The target was a TIGR02450 family Trp-rich protein from Pseudomonadota.

Target sequence: MNKIHPKKLLHSKWTATSPKNKEKHFVVTEMELDEDGNVVQCVIEAVMSKREQEMNWQDLKDPELWRQGWK

Starting nanobody sequence: EVQLLESGGGEVQPGGSLRLSCAASGFTFRLNEMSWYRQAPGKQREWVSEIKTNGDTKYAESVKGRFTISRDNAKNTLYLQMSSLRAEDTAVYYCAKGRNPFLGPAPIHWGQGTLVTVKP

Predicted complex (target, then binder):
Amino acid sequence: MNKIHPKKLLHSKWTATSPKNKEKHFVVTEMELDEDGNVVQCVIEAVMSKREQEMNWQDLKDPELWRQGWK
Amino acid sequence: EVQLLESGGGEVQPGGSLRLSCAASGFTFRLNEMSWYRQAPGKQREWVSEIKTNGDTKYAESVKGRFTISRDNAKNTLYLQMSSLRAEDTAVYYCAKGRNPFLGPAPIHWGQGTLVTVKP
């Protein structure tokens, strides 16, 4: 599993392992924590298209879906 | 909670047109991919069209050139303009809050569906 801490999500860079619609590189552009430190919102942006989308941040832990960094 | 309410279904002659609407609430509509599915009697539910958060659209081959998906982020409403309707388009049409398999397994939220019947 990819190692990531919620407090390091904002501006983190990610590469889709099976890119669709030519969207390979992504960056987390928005995230929100509650007072207990739980992530209540995470927004990812496809770099090429500037398309933003809400996501479940825990999906980033799955190396079958994501590689950390822009590879 | 996520709520999706489809409307605009009805009976239409072959070659006719209908516009489906889906009122959405309970989530940040502009930040979620939206899609239409349909289910004909005795068949599995099938994907029809999707519209991404930046407005990019995709269509099943069977409906390309006849159906147009659109969204109004200010009104939290998804649309499907259907034209040149055929008997094989008869189905219950469902609005769905975006599943993007690329972003991981997301629960699919569905509306109640709206029936489109194209008369023989």

All structures and effects described here were predicted rather than measured, and real binding may differ.

## Round 1: G98→T and F102→D

Two mutations in the nanobody's CDR3, G98→T and F102→D, improved predicted binding. The starting design could not be placed reliably on the target, whereas this variant settled with D102 against target P19 and K20, hydrogen bonding to the K20 backbone. T98 made no lasting contact, so any contribution from it was probably indirect. The double mutant became the parent sequence.

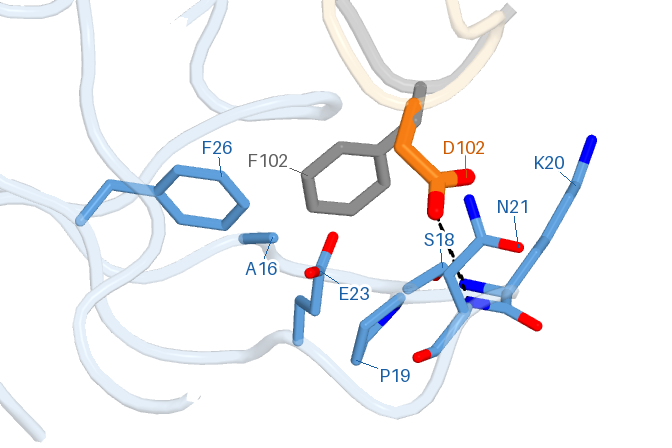
F102→D near target P19, K20 and N21, with the old side chain in gray, the new one in orange and target residues in blue. Only one of the repeated predictions is pictured each time, with dashes for its possible hydrogen bonds; a bond that most other predictions lack is treated as absent in the text.

## Round 2: D102→F

The reversion D102→F had a negative predicted effect. The nanobody shifted, and the ring lay against target E23, F26, I44, R51 and Q53 instead of P19 and K20. The hydrogen bond to K20 disappeared, as did the contact between binder L31 and target E52. New contacts elsewhere apparently did not make up for these losses, and D102 stayed.

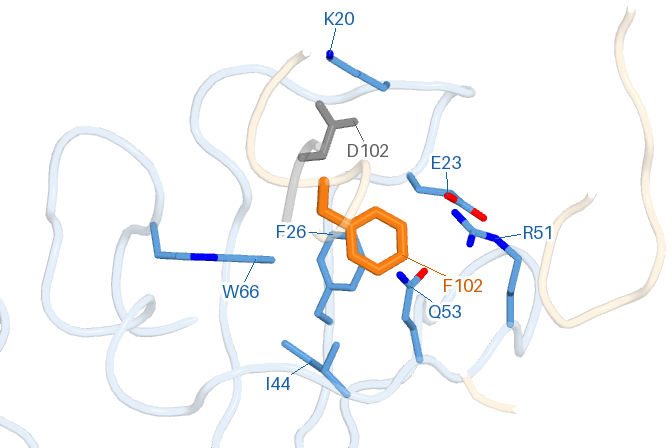
D102→F among target K20, F26, I44, R51 and Q53.

## Round 3: L31→Y and D102→S

With L31→Y in CDR1 and D102→S, the modelled interaction got weaker. Y31 kept the leucine's contacts, reached target Q53 and added a hydrogen bond to target E30. S102 still bonded to the target's K20 backbone but no longer rested against P19 and K20. That loss may have outweighed the gains, although neither mutation was tested alone. Both were discarded.

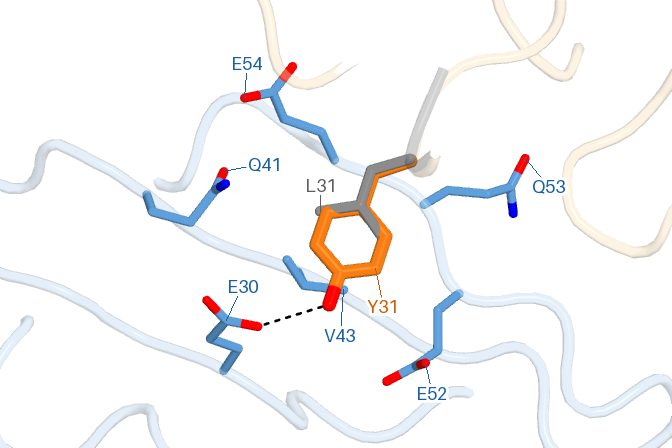
L31→Y beside target E30, V43, E52 and E54.

## Round 4: R30→G

R30→G in CDR1 reduced predicted binding. The arginine had only grazed target E52, yet without it the nanobody had no dependable placement. So slight a contact does not readily explain the result, though glycine may have made the loop too flexible. The parent sequence kept R30.

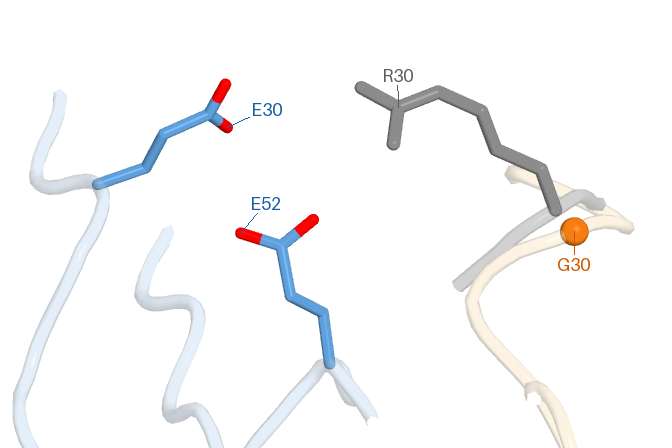
R30→G with target E30 and E52.

## Round 5: E33→N

The predicted effect of E33→N, also in CDR1, was strongly negative. E33 had formed a salt bridge with target R51, which the shorter, neutral asparagine could not reproduce. No reliable complex emerged, suggesting that this charge pair helped to position the nanobody. E33 was retained.

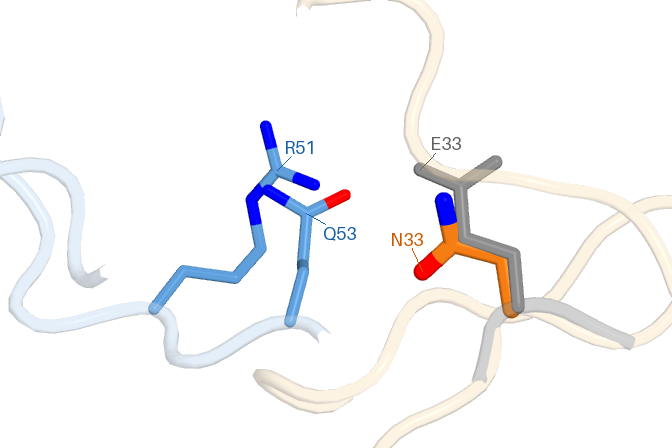
E33→N near target R51 and Q53, with the variant laid onto the parent's pose.

## Round 6: T28→S and D102→E

Combining T28→S in CDR1 with D102→E made the modelled interaction much weaker. In the parent, T28 had hydrogen bonded to target Q41, and D102 had fitted against the target loop at P19 and K20. The variant found no settled position. Both mutations were chemically conservative, so side-chain shape or length may have mattered, but their effects could not be separated. Neither was kept.

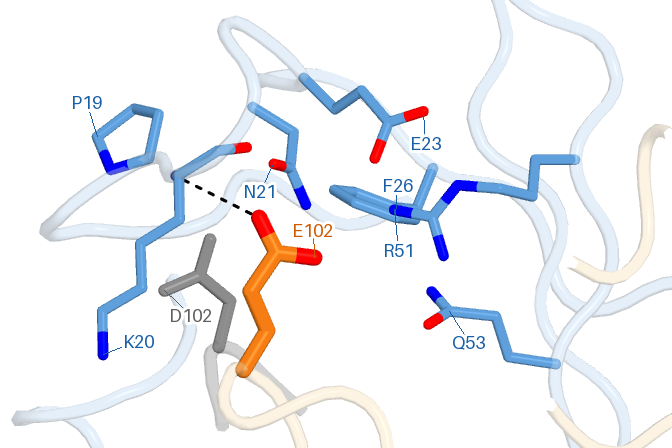
D102→E beside target P19, K20 and N21.

## Round 7: K52→W and N54→D

The CDR2 mutations K52→W and N54→D strengthened the modelled interaction. Both original residues had touched target R51. W52 kept that contact and extended to target N21, while D54 formed a salt bridge with R51. The unchanged binder residue D56 also gained a salt bridge to it.

The pair replaced a positive charge beside the arginine with an aromatic surface and added a negative one, which plausibly suited R51 better. Both mutations joined T98 and D102 in the parent sequence.

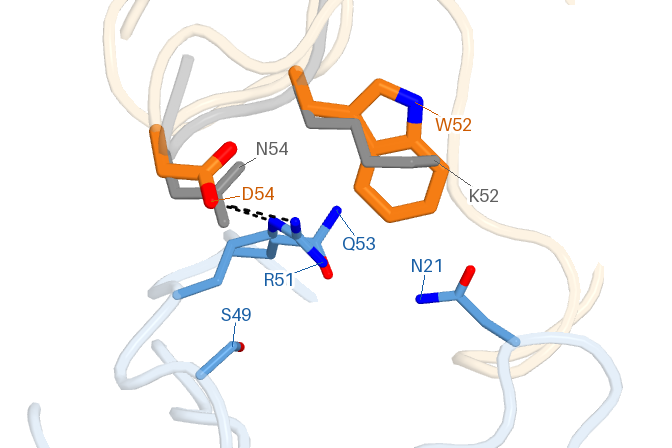
K52→W and N54→D with target N21 and R51.

## Round 8: W52→H and D54→W

Predicted binding fell sharply with W52→H and D54→W. The variant had no well-defined position on the target. It had a smaller ring where W52 had met target N21 and R51, and a bulky neutral group in place of the acid that paired with R51. Either change could have been responsible, and both were dropped.

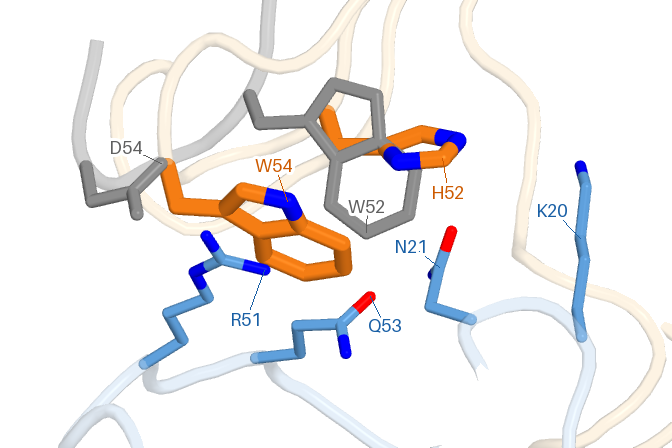
W52→H and D54→W near target N21, R51 and Q53.

## Round 9: T53→I and L103→I

T53→I in CDR2 and L103→I in CDR3 had a large negative predicted effect. T53 had hydrogen bonded to the backbone of target E52, and L103 had nestled among target F26, I44, Q53 and W66. The variant could not be placed with confidence. Isoleucine lacks threonine's hydroxyl and branches closer to the backbone than leucine, so either site may have suffered. The parent sequence stood.

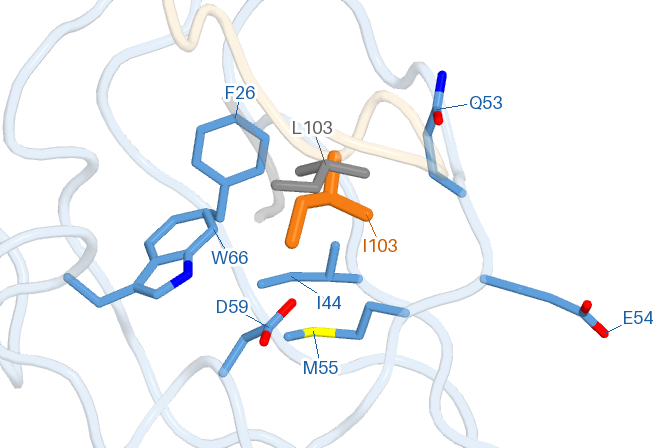
L103→I among target F26, I44, Q53 and W66.

## Round 10: D54→Y

On its own, D54→Y greatly weakened the modelled interaction. Tyrosine still lay against target R51 and added packing and a hydrogen bond with target E52. However, the salt bridges from binder positions 54 and 56 to R51 were lost. Charge pairing appeared to be worth more here than extra contact surface, and D54 remained.

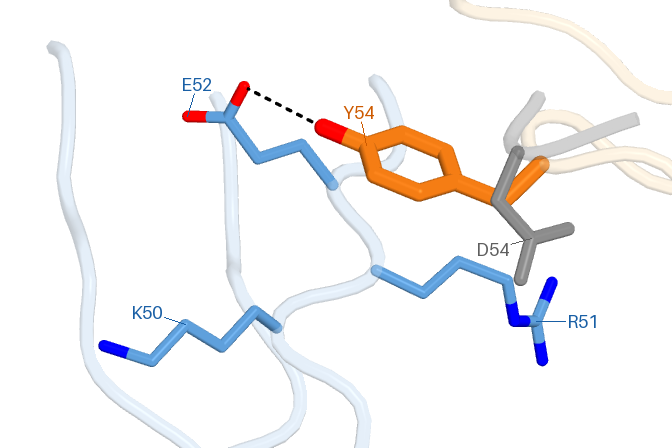
D54→Y beside target K50, R51 and E52.

## Round 11: D54→P and N100→L

Pairing D54→P with N100→L in CDR3 greatly reduced predicted binding. No convincing arrangement of the two proteins remained. Proline removed the acid facing target R51 and may also have distorted CDR2. N100 had only brushed target N21 and Q53, but a cost from its replacement could not be excluded. Neither mutation was carried forward.

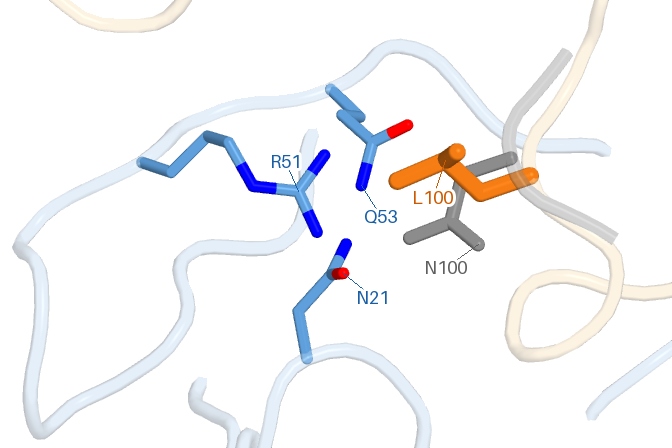
N100→L near target N21, R51 and Q53.

## Round 12: L103→V

After L103→V, the modelled interaction was far weaker. Of the leucine's target partners, F26, I44, Q53 and W66, valine reached only W66. The nanobody moved, gaining a salt bridge from its E50 to target K20 but losing the one from D56 to target R51, along with D102's contacts to target P19 and N21. Valine was probably too short to cover this largely hydrophobic patch, and L103 stayed.

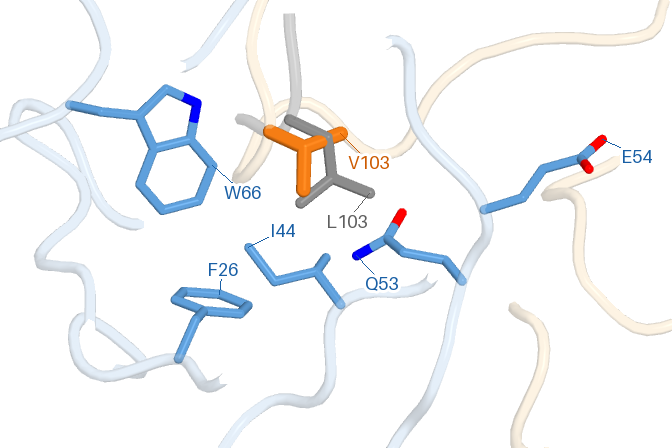
L103→V with target F26, I44, Q53 and W66.

## Round 13: D102→F

D102→F, now made in the parent sequence carrying W52 and D54, greatly improved predicted binding. Aspartate had sat against target P19 and K20, bonding to the backbone of K20 and N21. Phenylalanine instead met target F26, I44, A46, R51 and Q53, while its own backbone hydrogen bonded to that of K20. As the nanobody repositioned, its T28 bonded to target E54 and its N32 to target Q53, although L31 and W52 gave up some contacts.

The same mutation had been unfavorable in round 2, and only binder positions 52 and 54 differed between the two backgrounds. The revised CDR2 may have supported an orientation in which the ring could be buried without sacrificing a bond to K20. A mutation's value can thus depend on the rest of the sequence. F102 entered the parent sequence.

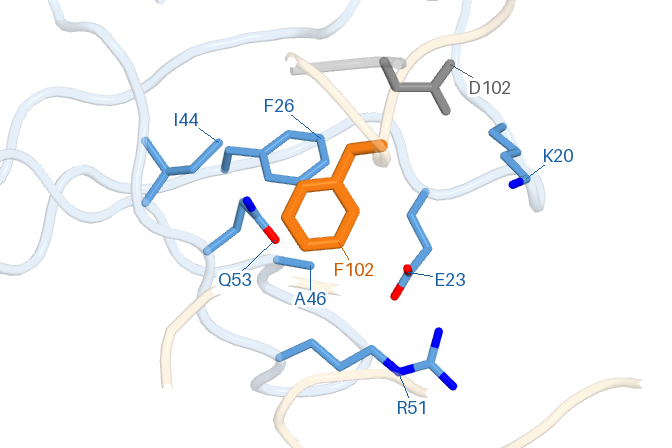
D102→F among target K20, F26, I44, A46, R51 and Q53.

## Round 14: D56→Y and K58→N

For D56→Y and K58→N in CDR2, the predicted effect was strongly negative. D56 had formed a salt bridge with target R51, whereas K58 had only skimmed target N21. Neither replacement held a consistent contact, and hydrogen bonds from binder T28, N100 and G104 were lost too. Removal of the acid was the likelier cause, though it was not tested alone. Both mutations were rejected.

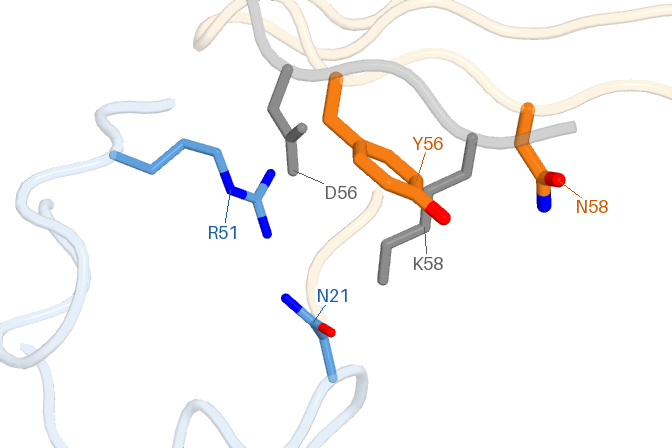
D56→Y and K58→N with target N21 and R51.

## Round 15: F102→Y and G104→A

The CDR3 mutations F102→Y and G104→A left predicted binding much reduced. The variant lacked a trustworthy placement. Tyrosine may have forced a hydroxyl into the largely nonpolar site around F102, or alanine may have disturbed the loop shape that let G104 bond, backbone to backbone, with target S18. The parent sequence was unchanged.

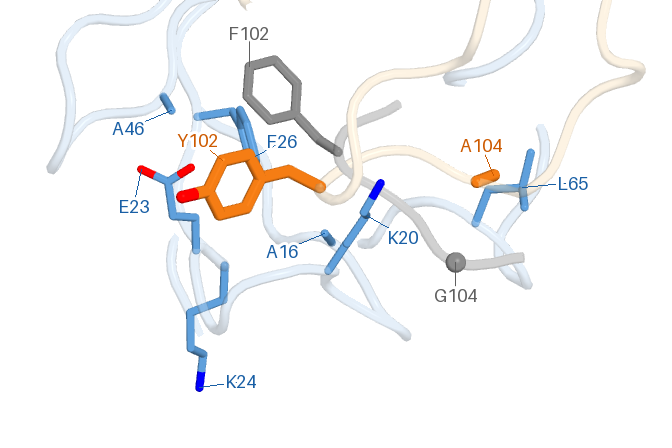
F102→Y and G104→A near target A16, K20, F26 and A46, with the variant laid onto the parent's pose.

## Round 16: D54→F and L103→W

Together, D54→F and L103→W weakened the modelled interaction severely. No clear binding arrangement was found. Phenylalanine could not supply D54's salt bridge to target R51, and tryptophan may have been too large for the place L103 now occupied against target A16, L65 and W66. Neither mutation was adopted.

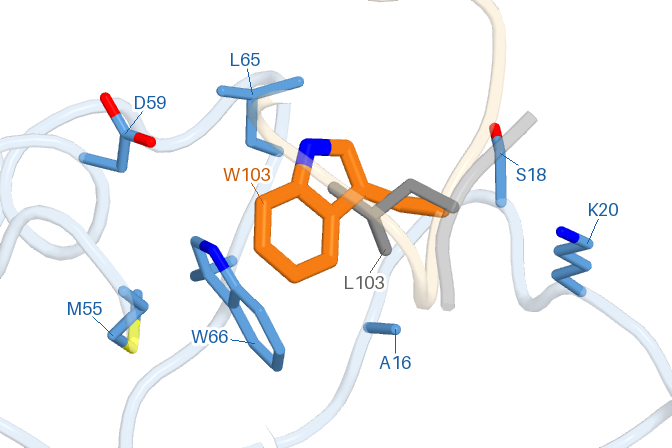
L103→W beside target A16, L65 and W66.

## The resulting design and what the predictions favor

The best design was the parent sequence from round 13, whose predicted binding was greatly improved over the start and whose interface was modelled with confidence. It carried K52→W, N54→D and G98→T, with position 102 back at its original phenylalanine.

Final sequence: EVQLLESGGGEVQPGGSLRLSCAASGFTFRLNEMSWYRQAPGKQREWVSEIWTDGDTKYAESVKGRFTISRDNAKNTLYLQMSSLRAEDTAVYYCAKTRNPFLGPAPIHWGQGTLVTVKP

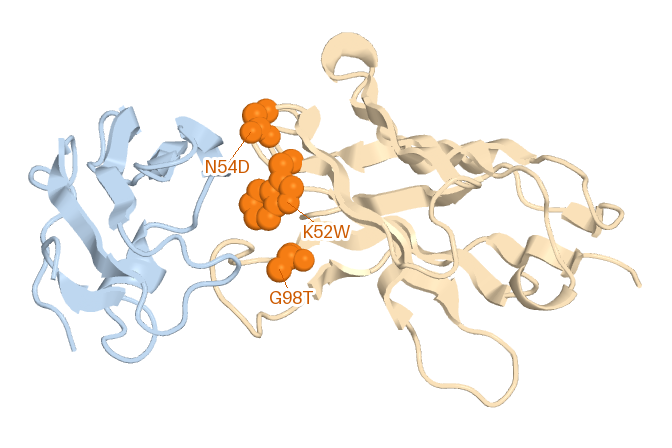
The final complex, with the target in pale blue, the nanobody in pale orange and side chains that differ from the start as orange spheres.

The predictions favor a CDR2 that surrounds target R51 with acids at positions 54 and 56 and an aromatic face at 52. In CDR3 they favor hydrophobic side chains of a particular shape: leucine at 103 against target A16, L65 and W66 and, given that CDR2, phenylalanine at 102 against target F26, I44 and A46.

Polar contacts complete the modelled interface. The backbones of binder L31, F102 and G104 pair with those of target E54, K20 and S18, respectively, and binder T53 bonds to the backbone of target E52. Binder T28, N32 and E33 bond to target Q53 or E54, while binder E50 and R99 form salt bridges with target K20 and D59.

The predictions argue against removing the binder's acids at 33, 54 or 56, shortening L103, or putting glycine at 30. Extra bulk at 102 to 104 also looks risky, although that evidence, like the evidence for 56, comes only from paired mutations.